# Editing a nanobody against a flavobacterial lipocalin-like protein

The target was a lipocalin-like domain-containing protein from an unclassified member of the Flavobacteriaceae, possibly just one domain of it. The site lay mostly on its strands, with some adjoining loops, and mixed hydrophobic and charged side chains.

Target sequence: MNIKYFFSILVILLSCNDSKKIDTNLLNGYWMIENVSRENEVFRLDNTTLVDFYKIKDYSGWRTKVKPLIDNSFRTSNNKVFIKIIKNEEKISLAIKTPWDNWEEELLKLDSISLILKIEDKIFRYIKIR

Starting nanobody: QVQLQQSGGGLVQAGGSLRLSCAASGRTSGINAYGWFRQAPGKEREFVGGIFTYFDSITYADSVRGRFTISRDDAKATVYLQMNSLKPEDTAVYYCATSDDPRTPRSRGLYGIWGQGTQVTVSS

Folding the sequences together gives this model.
């Protein structure tokens, strides 16, 4: 049996594996918190007037709080937090860094309208508003 | 708009106790977390402990866990820091702060409104 044919078959088999890829561009935009939950409790955040704005390119970027105004514009704050998106075999996380601290937020869901983050025992659900 | 008025503090011997208060006034309905921070001379402001307004969830820095207790009085819009078994290294200006971010009470960068500060001095 010719070794050349074995090598060709092996290369073909290796090329069939796709890695699951997150579309980090879906984070870009404006997100409003809907609720926070843990095990047996849900809290709706109906009175918040602040929105998170994400600016992500590839696997890094930042977010900041913004205030929606009546003319549909946003007032930007100066308190950016920096983000690296970290993916491993078990989970995808946002590694958050400020001048004083850092933490991780597990990314449970991200599509065109929904963002779900987990921190410890709490689940944070956001809806995209632009 | 929210204002924070701090009270309490002072001089105490090591092993003693103090209770700090932080009263919020104004539009308090948007507060999702209260935090306690401290700053010793020549050092950066550090997290001491925090409480979410929406759960029975309280977080402490490791250096104070078991010695400090945070409690909240919703009717008075006031949070307290009960400090027991005080050590000289607890000497600092203590700040309360509020955040409208529901994610974590320990990040200084998430707090937008700060109290005026209260000196705590622990003598050996």
């Amino acid at each position: 049996m010719n070794i050349k044919y074995f090598f060709s078959i092996l290369v073909i088999l290796l090329s069939c594996n796709d890695s699951k890829k997150i579309d980090t561009n879906l984070l870009n935009g404006y997100w409003m918190i809907e609720n926070v939950s843990r095990e047996n409790e849900v809290f709706r955040l109906d009175n918040t007037t602040l929105v998170d704005f994400y600016k992500i390119k590839d696997y890094s970027g930042w977010r900041t709080k913004v205030k929606p105004l009546i003319d549909n514009s946003f007032r930007t704050s100066n308190n950016k937090v920096f983000i690296k998106i970290i993916k491993n075999e078990e989970k995808i996380s946002l590694a958050i860094k400020t001048p004083w601290d850092n933490w991780e937020e597990e990314l449970l869901k991200l599509d065109s309208i929904s963002l779900i983050l987990k921190i410890e025992d709490k689940i944070f659900r956001y809806i995209k508003i632009r | 708009q929210v204002q924070l008025q701090q009270s309490g503090g002072g001089l105490v011997q090591a092993g003693g106790s103090l209770r700090l208060s932080c009263a919020a006034s104004g539009r308090t309905s948007g507060i999702n977390a209260y935090g306690w921070f401290r700053q010793a001379p020549g050092k950066e402001r550090e997290f001491v402990g925090g409480i979410f307004t929406y759960f029975d969830s309280i977080t402490y820095a490791d250096s104070v866990r078991g010695r400090f207790t945070i409690s909240r009085d919703d009717a008075k819009a006031t949070v307290y820091l009960q400090m027991n078994s005080l050590k000289p290294e607890d000497t600092a200006v203590y700040y309360c702060a509020t955040s409208d971010d529901p994610r974590t009470p320990r990040s200084r960068g998430l707090y937008g409104i700060w109290g005026q500060g209260t000196q705590v001095t622990v003598s050996s």

Residues are numbered sequentially along each chain, without an antibody numbering scheme. Every structure and every effect on binding described here was predicted by computation, not measured. Each design was made from the incumbent, the best design up to that point, and compared with it.

## 1. R103->D

Predicted affinity fell steeply, and no reliable pose emerged. In CDR3, the binder's R103 had formed a salt bridge with target D52 and lain against I119 and F124, despite nearby positive charges on R63 and K65. Aspartate is much shorter and oppositely charged, so it probably could supply neither the reach nor the pairing.

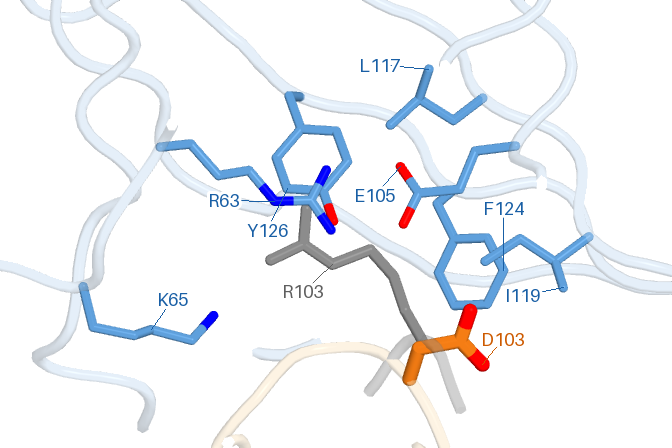
R103->D laid onto the earlier pose near target R63, K65, I119 and F124, with the old side chain gray, the new one orange and target residues blue. Each close-up shows one of several predicted models, with close polar atoms joined by dashes; the text follows the consensus of the predictions, so the two can differ.

## 2. S107->D

The calculation disfavored this edit. The CDR3 serine had hydrogen-bonded to target D101 and touched W103; aspartate touched target T98 and W103 but lost the bond. Binder D100 gained a salt bridge to target K65, while binder R108 and L110 lost their contacts with target D101 and W103, respectively. Repulsion between the new carboxylate and target D101 may have shifted the loop.

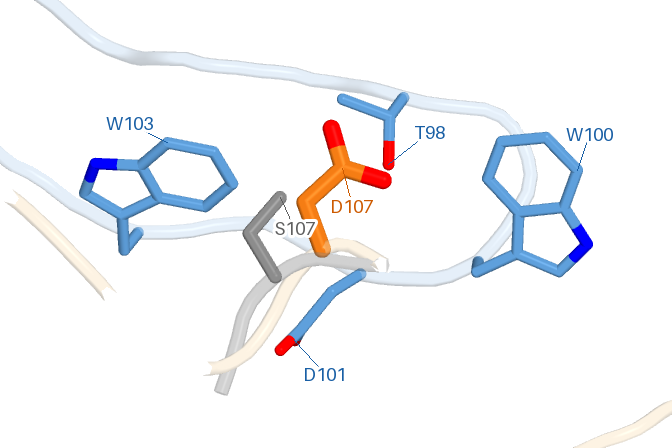
S107->D beside target T98, W100, D101 and W103.

## 3. R103->H

Histidine was strongly disfavored by the calculation, and the complex could not be placed with confidence. Shorter than arginine and mostly neutral, it would be a poor substitute in the salt bridge to target D52.

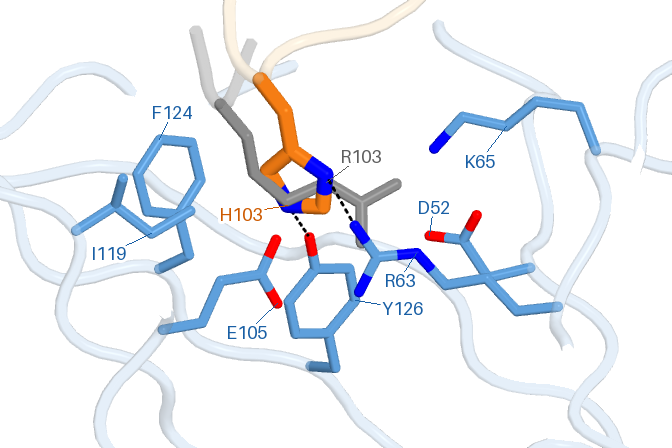
R103->H among target D52, R63, K65, I119 and F124.

## 4. D100->P

This design suffered a large fall in predicted affinity and had no dependable pose. The binder's D100 had only rested against target L50, which hardly explained so large a loss. Proline may have restricted the backbone near the start of CDR3, disturbing the residues that followed.

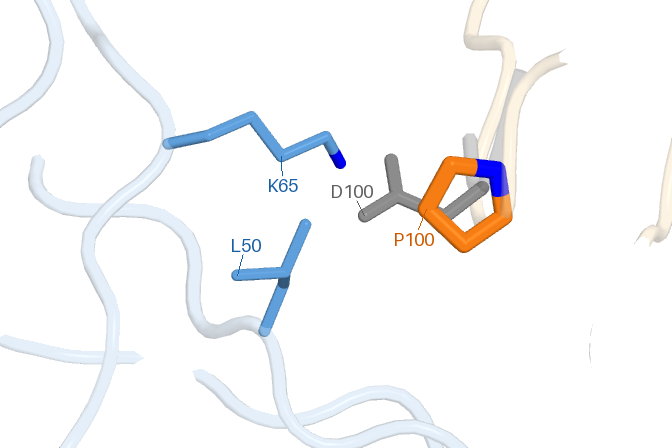
D100->P laid onto the earlier pose, with target L50 and K65.

## 5. Y54->L

Predicted affinity fell. Leucine at this CDR2 position kept the tyrosine's contacts with target V36 and F43 and added L45. However, binder P102 lost target L45, and binder R108 lost its backbone hydrogen bond to target D101. The aromatic ring perhaps fitted this hydrophobic patch in a way that also kept CDR3 seated.

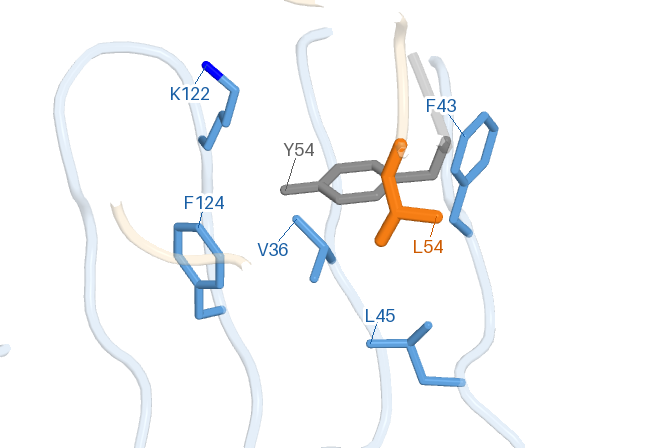
Y54->L against target V36, F43 and L45.

## 6. D101->T/L110->V

The calculation strongly disfavored the pair and gave no trustworthy pose. In CDR3, the binder's D101 had made a salt bridge with target K65, albeit close to the like charge of target D52, and its L110 had leaned on target W103. Threonine removed the charge and valine shortened the hydrophobic reach; either or both could have mattered.

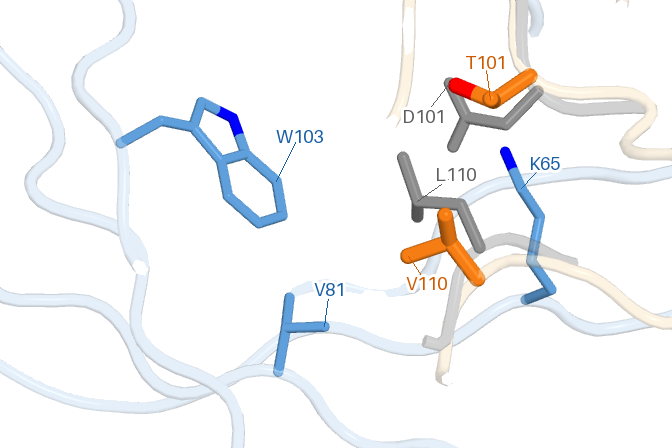
D101->T/L110->V laid onto the earlier pose, with target K65, V81 and W103.

## 7. F55->N

Asparagine lowered predicted affinity. The CDR2 phenylalanine had spread across target V36, S37, R38, E41, F43 and K122, whereas its replacement touched only F43. Binder Y54 picked up target L45, but binder F52 lost target K122. A small polar amide was probably a poor cover for this surface.

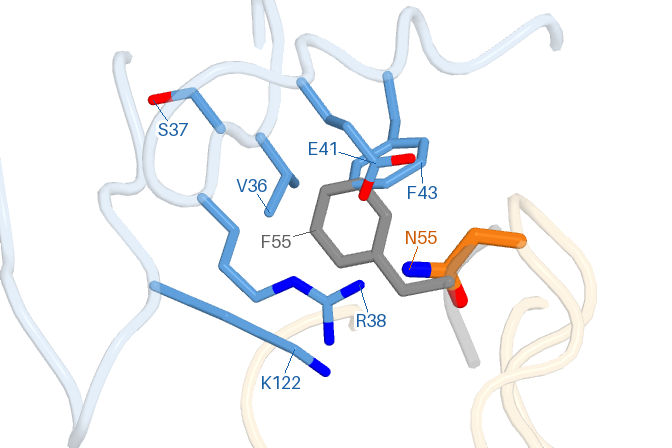
F55->N beside target V36, R38, F43 and K122.

## 8. S57->W

Predicted affinity dropped sharply, leaving the pose uncertain. The binder's S57, in CDR2, had hydrogen-bonded to target K122. Tryptophan removed that hydroxyl and added a bulky ring system that may not have fitted.

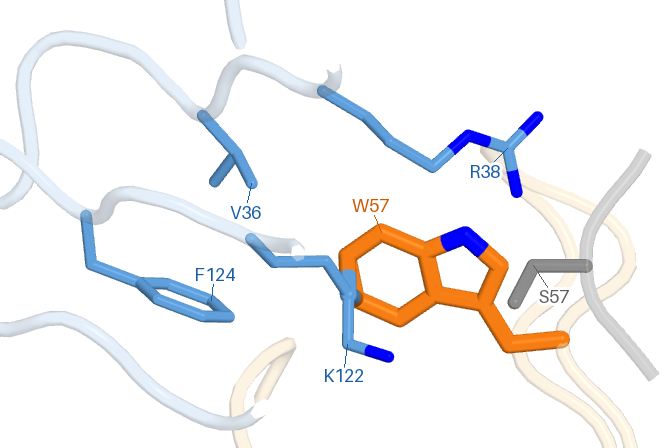
S57->W near target V36, R38, K122 and F124.

## 9. N32->F/F55->L

Predicted affinity rose, and this design became the incumbent. In CDR1, N32 had only grazed target L45, while phenylalanine settled against both L45 and T48. Binder L55 covered less than the old ring but retained target F43 and K122, and binder Y54 gained target L45. Fuller burial of L45 was a plausible source of the gain, though neither edit was tested alone.

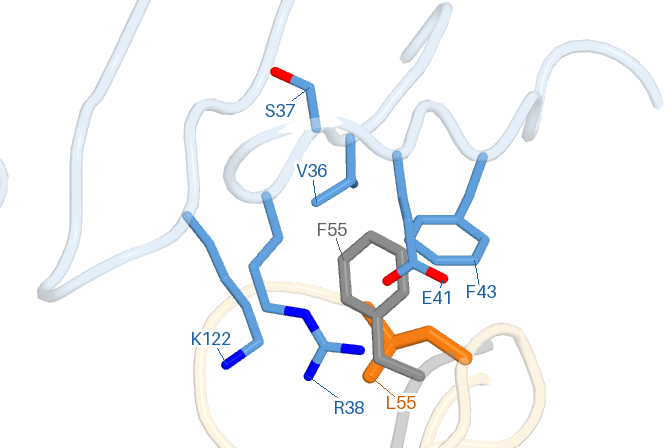
The F55->L edit, with target V36, R38, F43 and K122.

## 10. Y54->E

Glutamate was heavily disfavored by the calculation, with no convincing pose. The binder's Y54 had by now been lying against target V36, F43 and L45. Burying a charge among those hydrophobic side chains would be costly, which could explain why glutamate fared so badly where leucine had brought a milder loss.

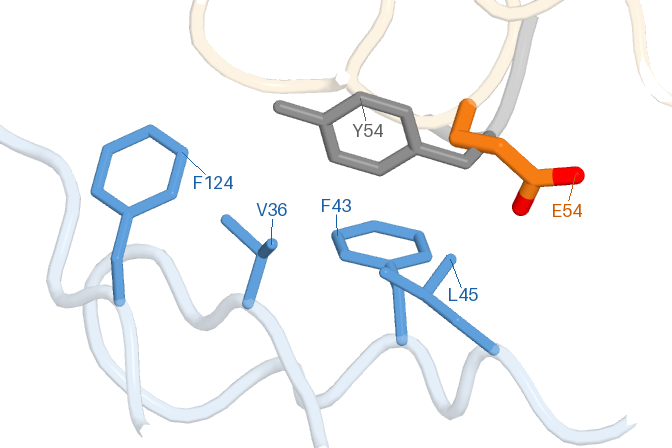
Y54->E at target V36, F43, L45 and F124.

## 11. G109->A

Predicted affinity was essentially unchanged, so the incumbent stayed. The CDR3 glycine had made a backbone hydrogen bond to target D101; alanine made one to N79 instead and touched T98 and W100. Binder R103 meanwhile lost a salt bridge to target E105, present in the incumbent. The gains and losses apparently balanced.

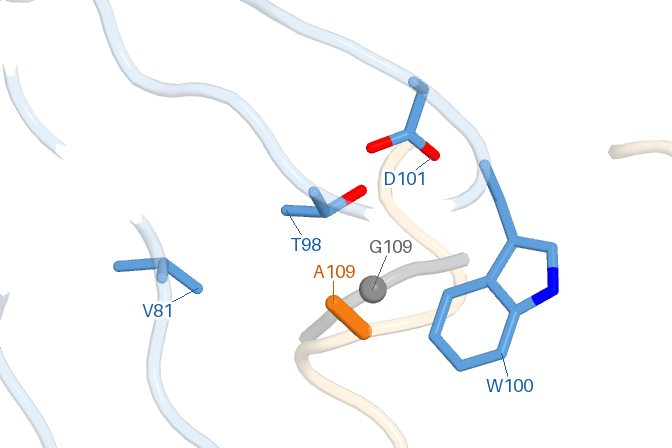
G109->A beside target V81, T98, W100 and D101.

## 12. D100->Y/R103->E

Together these edits caused a steep fall in predicted affinity, and no pose was credible. In the incumbent, binder D100 touched target L50 and K65. Binder R103 formed salt bridges with target D52 and E105 and hydrogen bonds with target Y54 and Y126. Reversing its charge beside those acids could have sufficed, as the first design suggested, but the tyrosine's share was unknown.

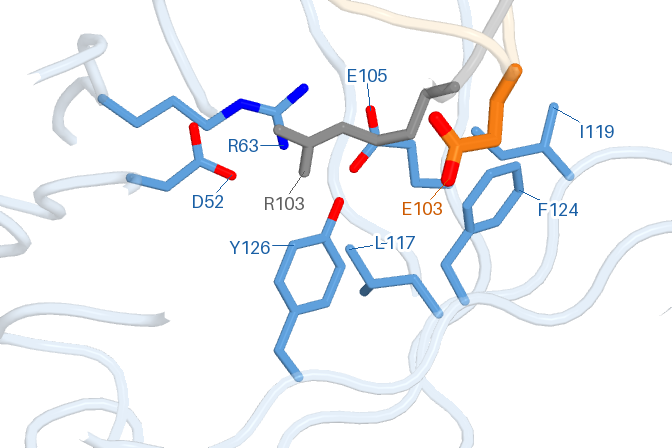
The R103->E edit laid onto the earlier pose, with target D52, R63, E105 and Y126.

## 13. R103->H

Tried on the newer incumbent, histidine was again strongly disfavored by the calculation. This time there was a pose to inspect: it hydrogen-bonded to target R63 and Y126 and touched I119, but lost the salt bridges to D52 and E105 and the contact with F124. Binder Y54 and P102 also let go of target L45, although binder T104 gained target W103. Hydrogen bonding alone seemed unable to replace arginine's charge and length.

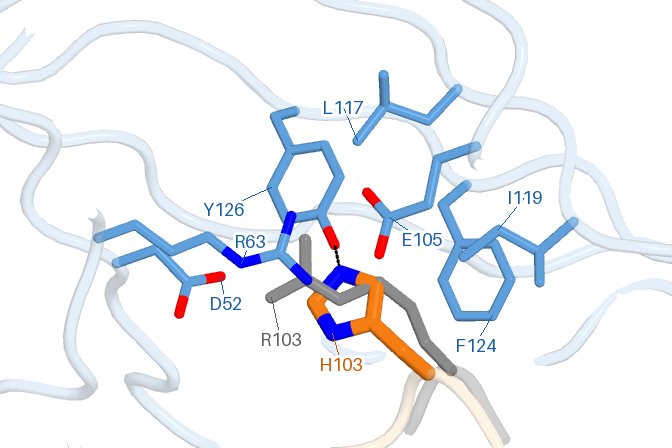
R103->H among target D52, R63, E105, I119 and Y126.

## 14. F52->E

The calculation was about indifferent to this edit, and it was not kept. The CDR2 phenylalanine had rested against target K122, and glutamate formed a salt bridge with it instead, while binder T104 gained contact with target W103. Lysine offers both a hydrocarbon stem and a charged tip, and either appeared to serve about equally well.

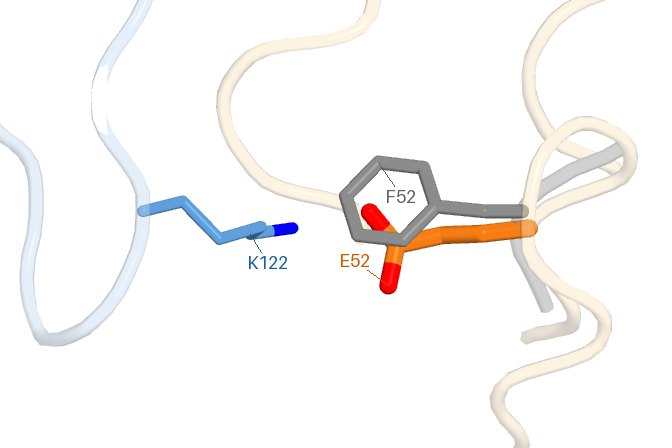
F52->E beside target K122.

## 15. D56->P/D101->I

Predicted affinity fell a long way, and the pose became unreliable. Binder D56 had only brushed target R38, but proline could have distorted CDR2. Isoleucine removed the carboxylate with which binder D101 paired with target K65. That echoed the sixth design, though in both cases a second edit clouded the cause.

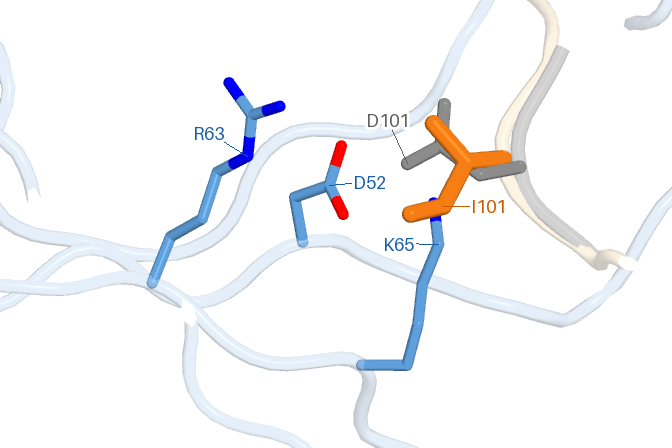
The D101->I edit laid onto the earlier pose, with target D52, R63 and K65.

## 16. L55->P/R103->H

This combination was strongly disfavored by the calculation and yielded no secure pose. Binder L55 had contacted target F43 and K122, and binder R103 had paired with target D52 and E105. Since the histidine alone had already caused a large loss, little could be learned about the proline.

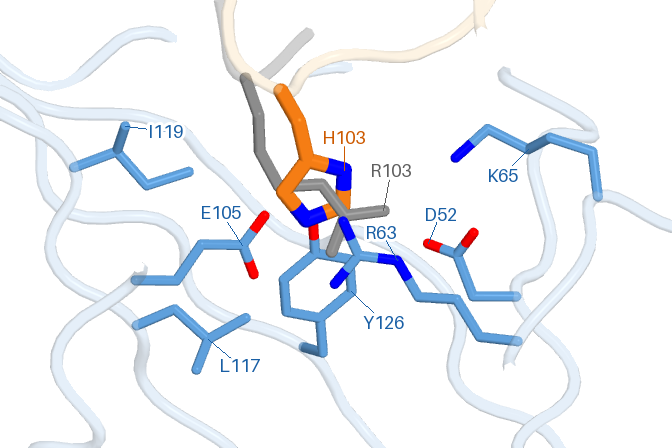
The R103->H edit, with target D52, R63, E105 and Y126.

## 17. G30->D

The calculation favored this edit, making it the new incumbent. The CDR1 glycine had made no consistent contact. Aspartate hydrogen-bonded to target T48 and T49, including the T49 backbone, and lay against L50. A short carboxylate is a good acceptor for threonine hydroxyls and backbone amides, so it probably secured this loop alongside binder F32.

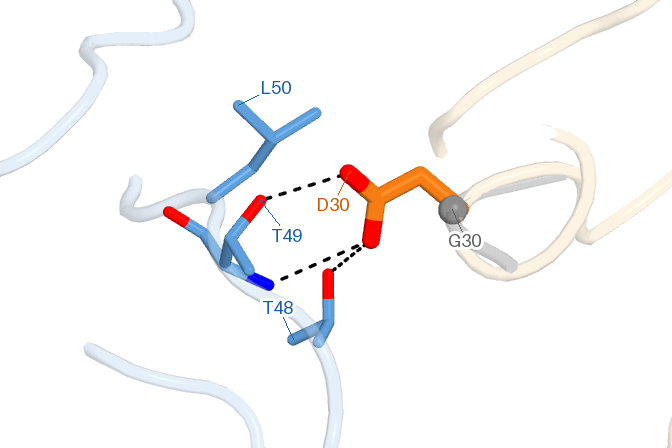
G30->D against target T48, T49 and L50.

## 18. F52->L/G109->V

Predicted affinity held about level, and the incumbent was retained. Binder L52 touched target K122 as phenylalanine had. Binder V109 exchanged the backbone hydrogen bond to target D101 for one to N79 and met V81, T98 and W103. The extra contact brought no net benefit, consistent with the earlier tolerance at both positions, though opposing effects could not be excluded.

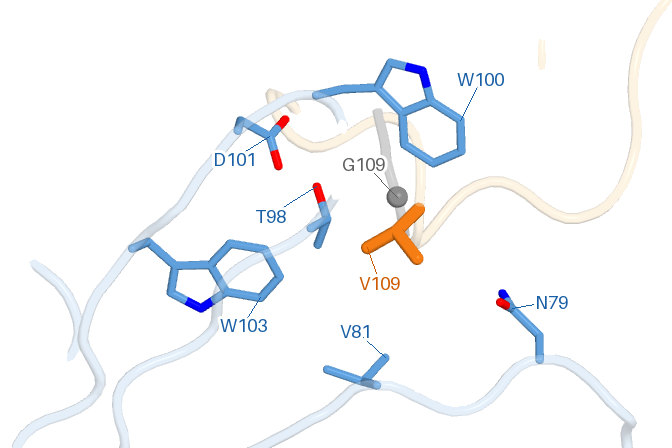
The G109->V edit, with target N79, V81, T98, D101 and W103.

## What the target wanted from a binder

The best design was the seventeenth, carrying G30->D/N32->F/F55->L. Its predicted affinity was far above that of the starting nanobody, and its interface was modelled with confidence.

Final nanobody: QVQLQQSGGGLVQAGGSLRLSCAASGRTSDIFAYGWFRQAPGKEREFVGGIFTYLDSITYADSVRGRFTISRDDAKATVYLQMNSLKPEDTAVYYCATSDDPRTPRSRGLYGIWGQGTQVTVSS

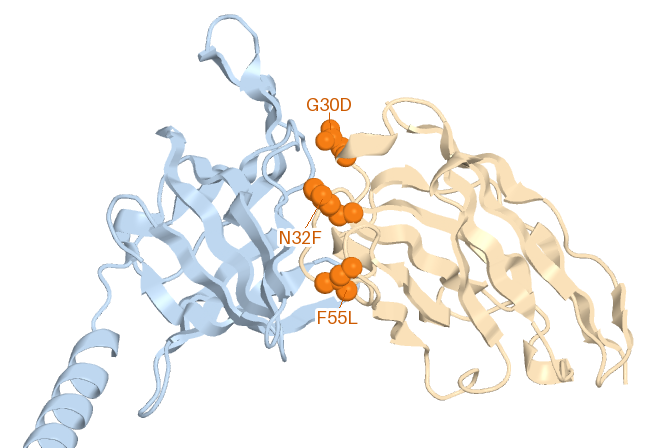
The whole final complex, with the target pale blue, the binder pale orange and side chains that differ from the start as orange spheres.

The predictions most clearly favored arginine at binder position 103, long enough to lie along target I119 and F124 and charged to pair with D52 and E105. They were also consistent with keeping an acid at binder 101 for target K65, although that position was never changed alone.

Around target V36, F43 and L45, the predictions favored hydrophobic cover: tyrosine at binder 54, with phenylalanine at 32 and leucine at 55 supported as a pair. Aspartate at binder 30 was favored for hydrogen bonding to target T48 and T49. Binder positions 52 and 109 accepted alternatives without a clear gain.

The calculation argued against replacing binder R103, or putting an acid at binder 54 or 107, asparagine at 55, tryptophan at 57 or proline at 100. Overall it favored preserving the charged contacts of CDR3 while extending CDR1 onto the target loop from L45 to L50.